The target is a bacterial glyoxalase/bleomycin resistance/extradiol dioxygenase family protein: MLHHVSFGVADIERSAAFYDAVLGALGYVRVWEDLRPNEPDQAVGYGLPGGGDKFTLKLRDERARSPGAGFHLAFAAPSRQAVSQFHQAALAHGGVDNGGPGLRAHYGPTYFAAFVIDPDGHHIEAVCKSER

The starting binder is a nanobody, numbered sequentially along its chain: DVQLVESGGGSVQAGGSLRLSCAASGRTSSINQMAWFRQAPGKEREFVVAILLRSGFTSYADSVKGRFTISVDNAKDTVYLQMNSLKPEDTAVYYCAAALRKRGPREFYDYWGLGTQVTVSS

Folding the sequences together gives this model.
Amino acid sequence: MLHHVSFGVADIERSAAFYDAVLGALGYVRVWEDLRPNEPDQAVGYGLPGGGDKFTLKLRDERARSPGAGFHLAFAAPSRQAVSQFHQAALAHGGVDNGGPGLRAHYGPTYFAAFVIDPDGHHIEAVCKSER
Amino acid sequence: DVQLVESGGGSVQAGGSLRLSCAASGRTSSINQMAWFRQAPGKEREFVVAILLRSGFTSYADSVKGRFTISVDNAKDTVYLQMNSLKPEDTAVYYCAAALRKRGPREFYDYWGLGTQVTVSS
């Protein structure tokens, strides 16, 4: 279905520190980087250990920002505990709370999710659809 | 061009330790990432560990976390794999791999060593 997604970010080091923590809570790791200080075409990629990048941060200038209302990206979480850890990590690393870990029955009987806003204003979610 | 040569393989009893080395030569300044993979007979090659050389960021397969440690020497031409608390299921040929610096996402490792055998007996 989706092969990969990238976000434009204003500060690659800040965004990488945030996503190292929040995606680390979900079992995703930094699998690729192209960091060259003071150069415009920098990026950091995330995915499963040993795999290719599925989520990438791309450095853009001050015009980098979230697409706005209605934009949303949900990451698959391996457990309800991982959803809670994602939320805690985001709040500890400069994210903004947008809905605490919990069941969202309107989306399904086992839909357990947490919602945060990243440092560039992107609305993101971690979701687990299992009872565990 | 880059050449990768593994060494340090051998036979050890369960619970023992081994240290693998991967010496890189040639145009090593273009290497962005180093990794170890392993392949047991009749199985697919599997990821063991990687290190991103600029940041030092490491990632480990779940099966080896807490037991294996990757490191790089100061010259960054050699990476090591310290393997502790070895189990019979760690028996495999271990391969070193390197990826070059590229603009854009990584898809493959560009260079591979020929491998070194590790055998862990009970």
């Amino acid at each position: 279905m989706l092969h990969h997604v990238s976000f434009g970010v204003a500060d690659i080091e800040r965004s990488a520190a945030f996503y190292d923590a929040v995606l680390g809570a979900l079992g995703y790791v930094r699998v690729w980087e192209d960091l060259r200080p003071n150069e415009p075409d920098q990026a950091v990629g995330y995915g499963l250990p040993g795999g290719g990048d599925k989520f990438t941060l791309k450095l853009r200038d001050e015009r980098a920002r979230s697409p706005g209302a209605g934009f949303h990206l949900a990451f698959a979480a391996p457990s309800r505990q991982a959803v809670s850890q994602f939320h805690q990590a985001a709040l500890a690393h400069g994210g903004v709370d947008n809905g605490g870990p919990g069941l969202r029955a309107h989306y399904g009987p086992t839909y357990f999710a947490a919602f945060v806003i990243d440092p560039d204003g992107h609305h993101i979610e971690a979701v687990c659809k299992s009872e565990r | 061009d880059v050449q990768l040569v593994e060494s340090g393989g051998g036979s050890v009893q369960a619970g023992g330790s081994l240290r693998l080395s991967c010496a890189a030569s040639g145009r090593t300044s273009s290497i962005n990432q180093m990794a170890w993979f392993r392949q047991a007979p009749g199985k697919e090659r599997e990821f063991v560990v990687a290190i991103l050389l600029r940041s030092g960021f490491t990632s480990y397969a779940d099966s080896v976390k807490g037991r294996f440690t990757i490191s790089v020497d100061n010259a960054k031409d050699t990476v090591y794999l310290q393997m502790n608390s070895l189990k019979p299921e760690d028996t495999a040929v271990y391969y070193c791999a390197a990826a070059l610096r590229k603009r854009g996402p990584r898809e493959f490792y560009d260079y591979w060593g020929l491998g070194t055998q590790v055998t862990v007996s009970s």

All structures and binding effects here are predicted by computer, not measured in a laboratory.

Q: Do the swaps Leu52Arg and Arg106Gly cost us binding relative to the parent, meaning the best design so far?

A: Yes, the predicted loss is large. In the parent, CDR2's Leu52 rests against target residues Arg30 through Glu33, while CDR3's Arg106 touches target Trp32 and hydrogen-bonds to the backbone of Val31 and Gly51. The design cannot be placed reliably, but burying a new positive charge beside target Arg30 may be unfavorable. We keep the parent.

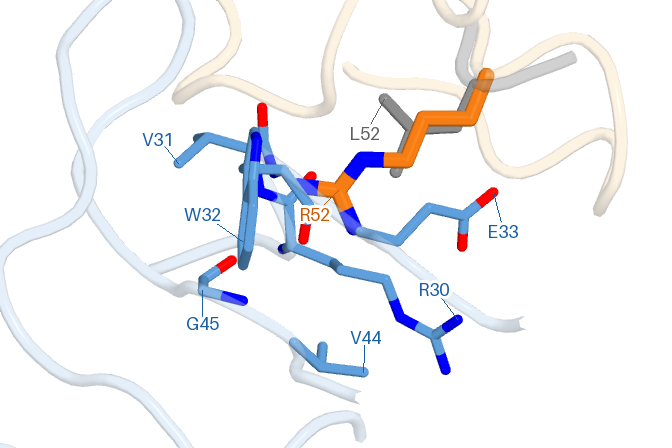
Leu52Arg laid onto the parent's pose near target Arg30 through Glu33, with the old side chain gray, the new one orange and target residues blue. The close-ups each come from a single predicted structure, whose polar contacts are dashed; the text goes by what most predictions agree on, which may be fewer bonds.

Q: How does binding fare with Leu52Phe, Phe57Val and Pro105Glu?

A: Predicted binding is impaired. Phe52 meets the same target residues as leucine, but the smaller Val57 in CDR2 loses target Asp20, keeping only Arg30. In CDR3, Glu105 gives up proline's faint contact with target Asp53, and Arg106 loses its bond to target Gly51. New contacts from binder Arg101 and Phe108 apparently fail to compensate, so the parent stays.

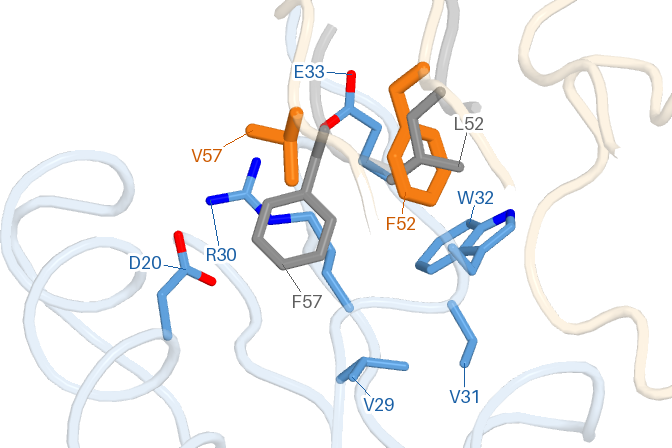
Leu52Phe and Phe57Val with target Asp20 and Val29 through Glu33.

Q: Do Ser55His and Ser59Gly, both in CDR2, reduce binding?

A: Yes, they are predicted to reduce it. Ser55 hydrogen-bonds to target Glu33 through both backbone and side chain, whereas histidine keeps only the side-chain bond. Gly59 loses serine's contact with target Val29 and merely grazes Pro49. Binder Arg106 also lets go of target Gly51. Any of these losses could matter, and neither swap is kept.

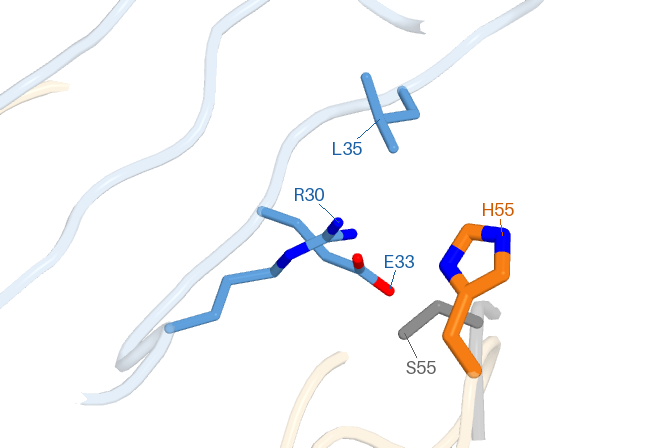
Ser55His with target Arg30, Glu33 and Leu35.

Q: Would a design with Arg54Met and Arg103Asp bind less well than the parent?

A: No, it is expected to bind about as well. In CDR2, Met54 trades arginine's hydrogen bond to the backbone of target Leu35 for contact with both Leu35 and Arg36. In CDR3, Asp103 removes a positive charge near target Arg36 but finds no lasting partner. Gains and losses may cancel, and the parent stands.

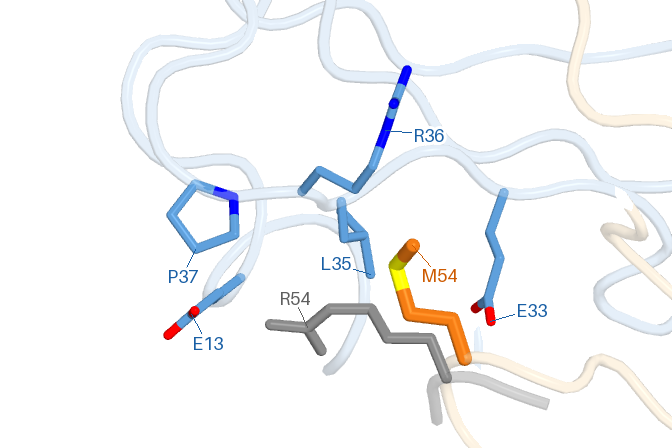
Arg54Met with target Glu33, Leu35, Arg36 and Pro37.

Q: Does a design with Asn32Leu, Leu52Tyr and Phe57Asp bind more tightly?

A: No, predicted binding is far weaker, with no dependable bound structure. Leucine cannot make the side-chain hydrogen bond from CDR1's Asn32 to the backbone of target Glu33. Tyr52 adds bulk where leucine fitted, and Asp57 puts a negative charge where phenylalanine touched target Asp20. Each could hurt, and all are dropped.

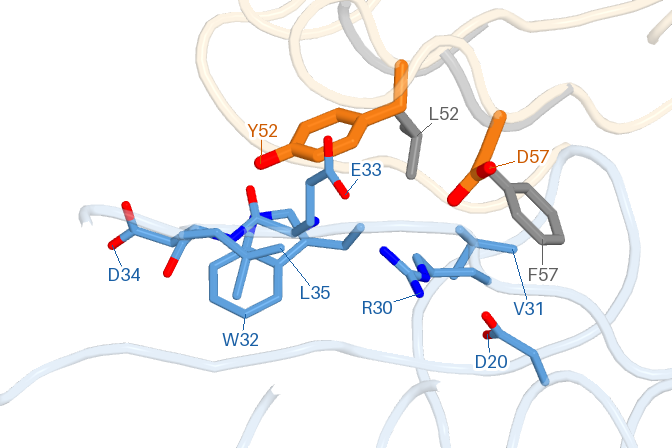
Leu52Tyr and Phe57Asp laid onto the parent's pose near target Asp20 and Arg30 through Leu35.

Q: Does a design with Leu52Tyr, Ser55Thr and Gly104Leu outperform the parent?

A: No, it underperforms badly in the prediction, and its placement is uncertain. Thr55 adds a branch where serine bonded to target Glu33, and Leu104 replaces a flexible CDR3 glycine that brushed target Trp32. Every design replacing binder Leu52 has lost ground, which suggests limited room there, although other swaps always came along. The parent remains.

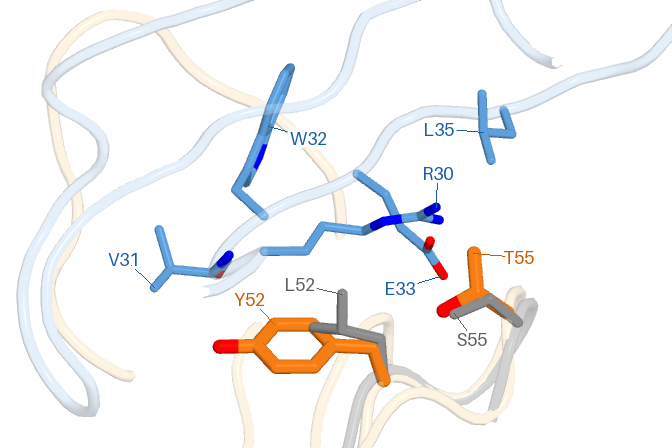
Leu52Tyr and Ser55Thr laid onto the parent's pose near target Arg30 through Glu33 and Leu35.

Q: Do Lys102Pro, Pro105Ser and Arg106Gly, all in CDR3, cost us binding?

A: No, the design gains predicted binding and becomes the parent. Pro102 settles against target Trp32, which lysine only skimmed, while Ser105 and Gly106 make no persistent contact. The binder repositions: its Asn32 and Phe108 gain contact with Trp32, framework Phe37 reaches target Gly50, and Arg103 moves away from the like charge of target Arg36. This fit may outweigh Arg106's lost hydrogen bonds. Since Arg106Gly is tolerated here, Leu52Arg looks the likelier cause of their earlier joint loss.

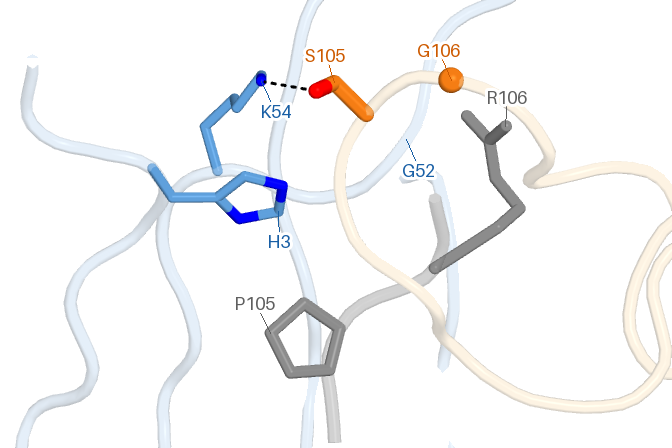
Arg106Gly and Pro105Ser near target His3, Gly52 and Lys54, with the old binder laid onto the new pose.

Q: What is the binding outcome of Ser55His, Pro102Leu and Ser105His?

A: Predicted binding is severely impaired. His55 keeps both bonds to target Glu33, and His105 gains target His3, His4 and a hydrogen bond to Asp53. However, Leu102 touches target Asp34 instead of Trp32, and as the binder moves, its Asn32 and Phe108 lose Trp32 too. The new contacts seem a poor trade for that tryptophan, so we keep the parent.

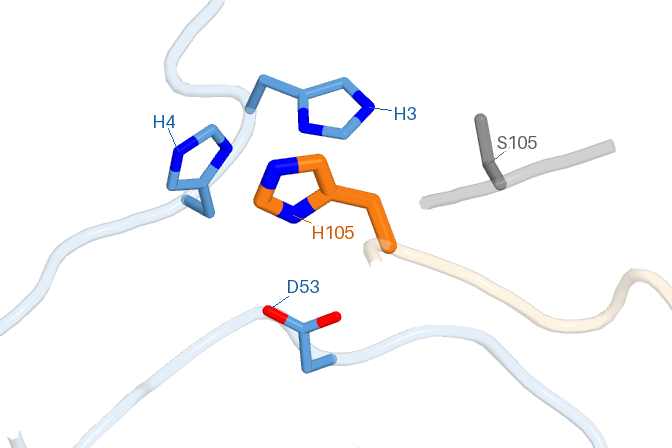
Ser105His near target His3, His4 and Asp53, with the old binder laid onto the new pose.

Q: Do Ser59Arg, Gly104Asn and Phe108Tyr reduce binding?

A: Yes, the predicted reduction is large, and no trustworthy complex emerges. The parent's Phe108 nestles among target Val31, Trp32, Gly51 and Gly52, where a hydroxyl may not fit. Arg59 puts a long, positive side chain where serine grazed target Arg30, and Asn104 could restrict the loop. None is carried forward.

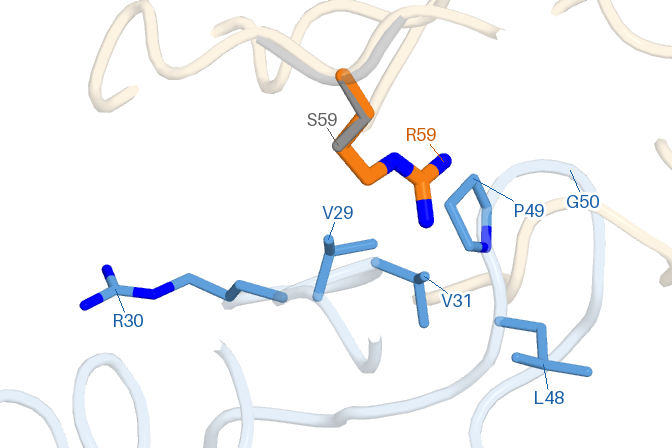
Ser59Arg laid onto the parent's pose near target Val29, Arg30, Pro49 and Gly50.

Q: Would a design with Asn32Val and Pro102Ile bind less well?

A: No, it is expected to bind better, and it becomes the parent. Binder Val32 gives up the hydrogen bond to target Glu33 but stays against Trp32, whose ring suits a nonpolar neighbor. Ile102 loses proline's contact with that ring. Meanwhile, binder Leu100 gains a backbone hydrogen bond to Trp32, and Arg54 and Arg101 reach target Leu35 and Asp34, respectively. The benefit may be partly indirect.

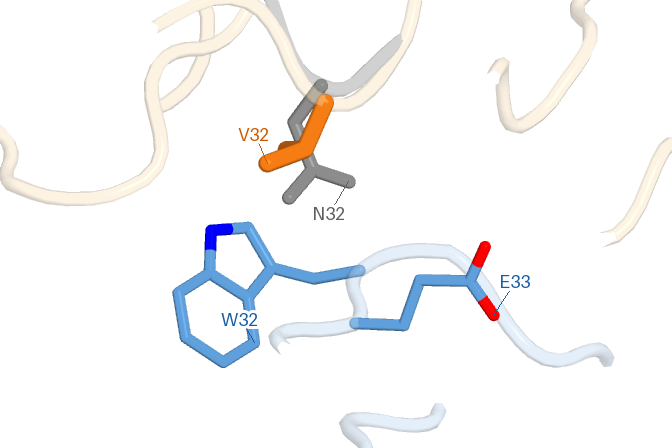
Asn32Val with target Trp32 and Glu33.

Q: Does a design with Phe57Leu and Phe108Ile bind more tightly?

A: No, predicted binding is weaker. Leu57 still touches target Arg30, but Ile108 keeps only target Gly51 and Gly52, losing Val31 and Trp32. Isoleucine is probably too short to span the patch that phenylalanine covers, though both swaps may contribute. The parent stays.

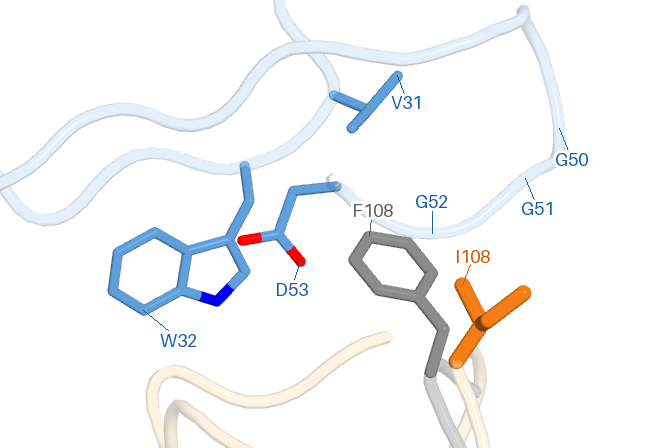
Phe108Ile with target Val31, Trp32 and Gly50 through Asp53.

Q: Does a design with Leu52Phe, Leu100Ser and Arg103Lys outperform the parent?

A: No, it is predicted to do far worse, and its binding position is unresolved. Phe52 again enlarges the residue facing target Arg30, Val31 and Glu33. Ser100 could in principle keep leucine's backbone bond to target Trp32, and Lys103 could keep the salt bridge arginine now makes with target Asp53, so the old contacts leave the size of the loss unexplained. All three are discarded.

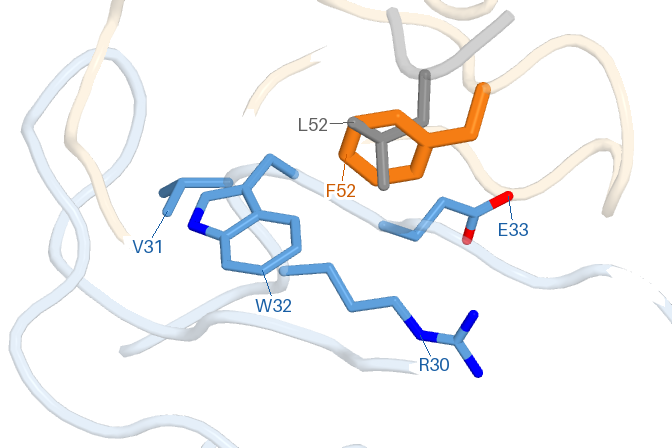
Leu52Phe with target Arg30 through Glu33.

Q: Do Gln33Pro and Ile102Pro cost us binding?

A: No, predicted binding improves, and this design becomes the parent. In CDR1, Pro33 exchanges glutamine's hydrogen bond to the backbone of target Val31 for contact with Trp32, and proline rings often sit well against aromatics. Pro102, like isoleucine, stays largely off the target. Binder Arg101 gains target Trp32 and Arg36, while Leu100 loses its backbone bond. Fuller coverage of the tryptophan may explain the gain.

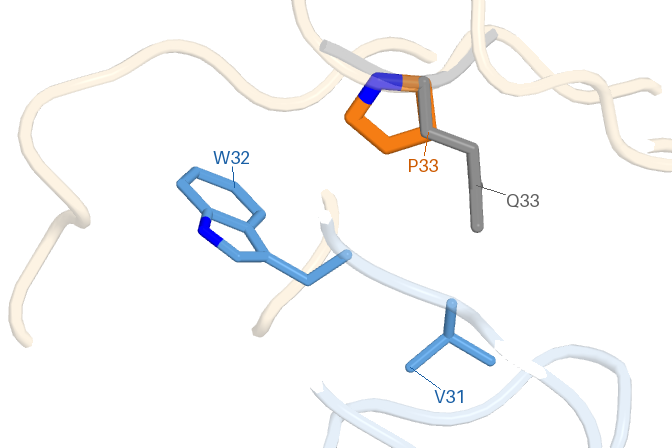
Gln33Pro with target Val31 and Trp32.

Q: How does binding fare with Val32Arg and Leu100Ile?

A: Predicted binding is impaired. Binder Arg32 keeps contact with target Trp32 and adds a salt bridge to Asp34, while Ile100 skims Trp32 just as leucine did. Binder Arg101 loses target Trp32 and Arg36, although Pro102 gains Trp32. The contacts offer no clear cause, and we keep the parent.

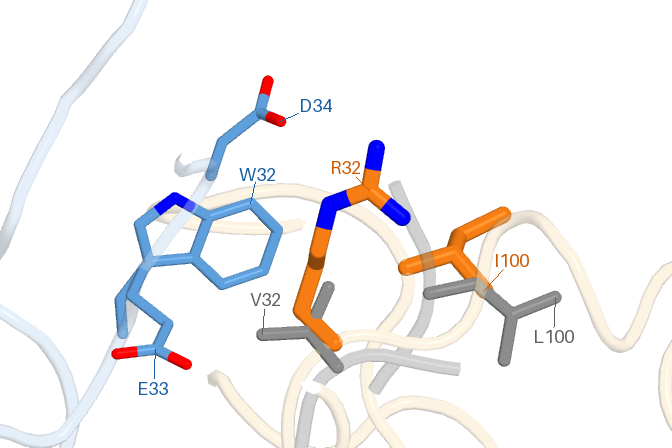
Val32Arg and Leu100Ile with target Trp32, Glu33 and Asp34.

Q: Do Val32Asn, Pro33Arg and Leu53Ile reduce binding?

A: No, predicted binding holds. Binder Asn32 and Arg33 largely give up target Trp32, as does Arg101, and CDR2's Ile53 just brushes target Glu33. In a new orientation, however, binder Asn32 and Arg54 hydrogen-bond to Glu33, and Phe57 reaches target Val29. These gains may offset the losses. The parent stands.

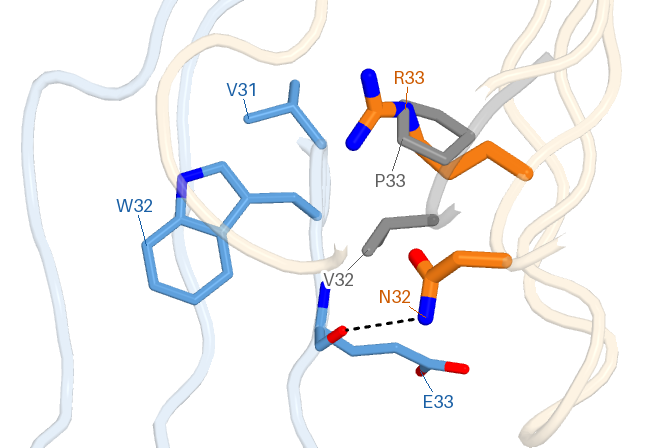
Val32Asn and Pro33Arg with target Val31, Trp32 and Glu33.

Q: Would a design with Val32Asn, Arg101Leu and Gly106Arg bind less well?

A: Yes, it is expected to bind far less well. Binder Asn32 trades contact with target Trp32 for hydrogen bonds to Glu33. Leu101 keeps Trp32 but touches target Asp34 instead of Arg36, and Arg106 finds no stable partner. Val32Asn was tolerated in the previous design, so the CDR3 swaps are more suspect, though the contacts do not show why. The parent stays.

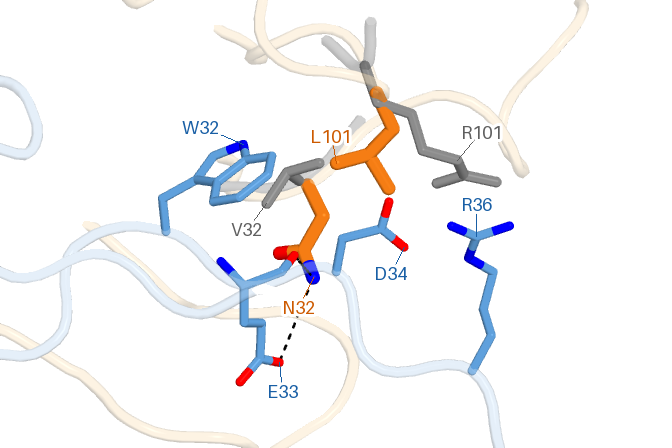
Arg101Leu and Val32Asn with target Trp32, Glu33, Asp34 and Arg36.

That parent is the best design overall. It carries Asn32Val, Gln33Pro, Lys102Pro, Pro105Ser and Arg106Gly, has a confidently modelled interface, and is predicted to bind far better than the starting nanobody: DVQLVESGGGSVQAGGSLRLSCAASGRTSSIVPMAWFRQAPGKEREFVVAILLRSGFTSYADSVKGRFTISVDNAKDTVYLQMNSLKPEDTAVYYCAAALRPRGSGEFYDYWGLGTQVTVSS

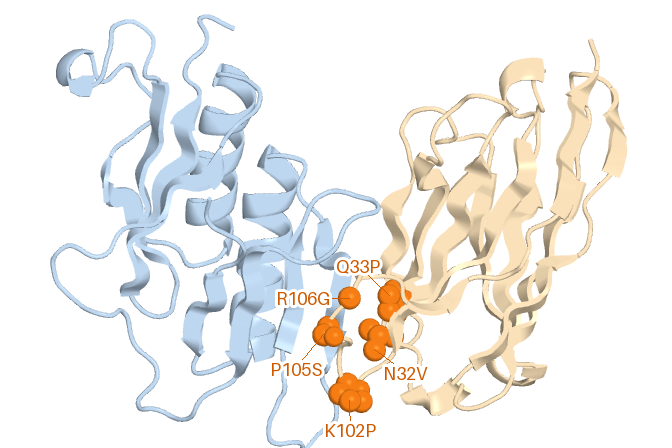
The final complex, with the target pale blue, the binder pale orange and side chains that differ from the start as orange spheres.

The predictions favor a binder that surrounds target Trp32 with nonpolar surface, here from Val32, Pro33, Leu52, Phe108 and the long side chains of Arg101 and Arg103. Along the target's Val29 to Glu33 strand, they favor leucine at binder position 52, phenylalanine at 57 against Arg30, and serines at 55 and 59, the first hydrogen-bonding to Glu33. The target's glycine-rich loop suits the aromatic rings of binder Phe47 and Phe108, with Arg103 forming a salt bridge to Asp53.

The predictions discourage bulkier or charged residues at binder position 52, replacing Phe57 or Phe108, and adding polar contacts on the assumption that more must be better. Because swaps always came in groups, each preference is an inference, and the most consistent is that every improved design gained contact with target Trp32.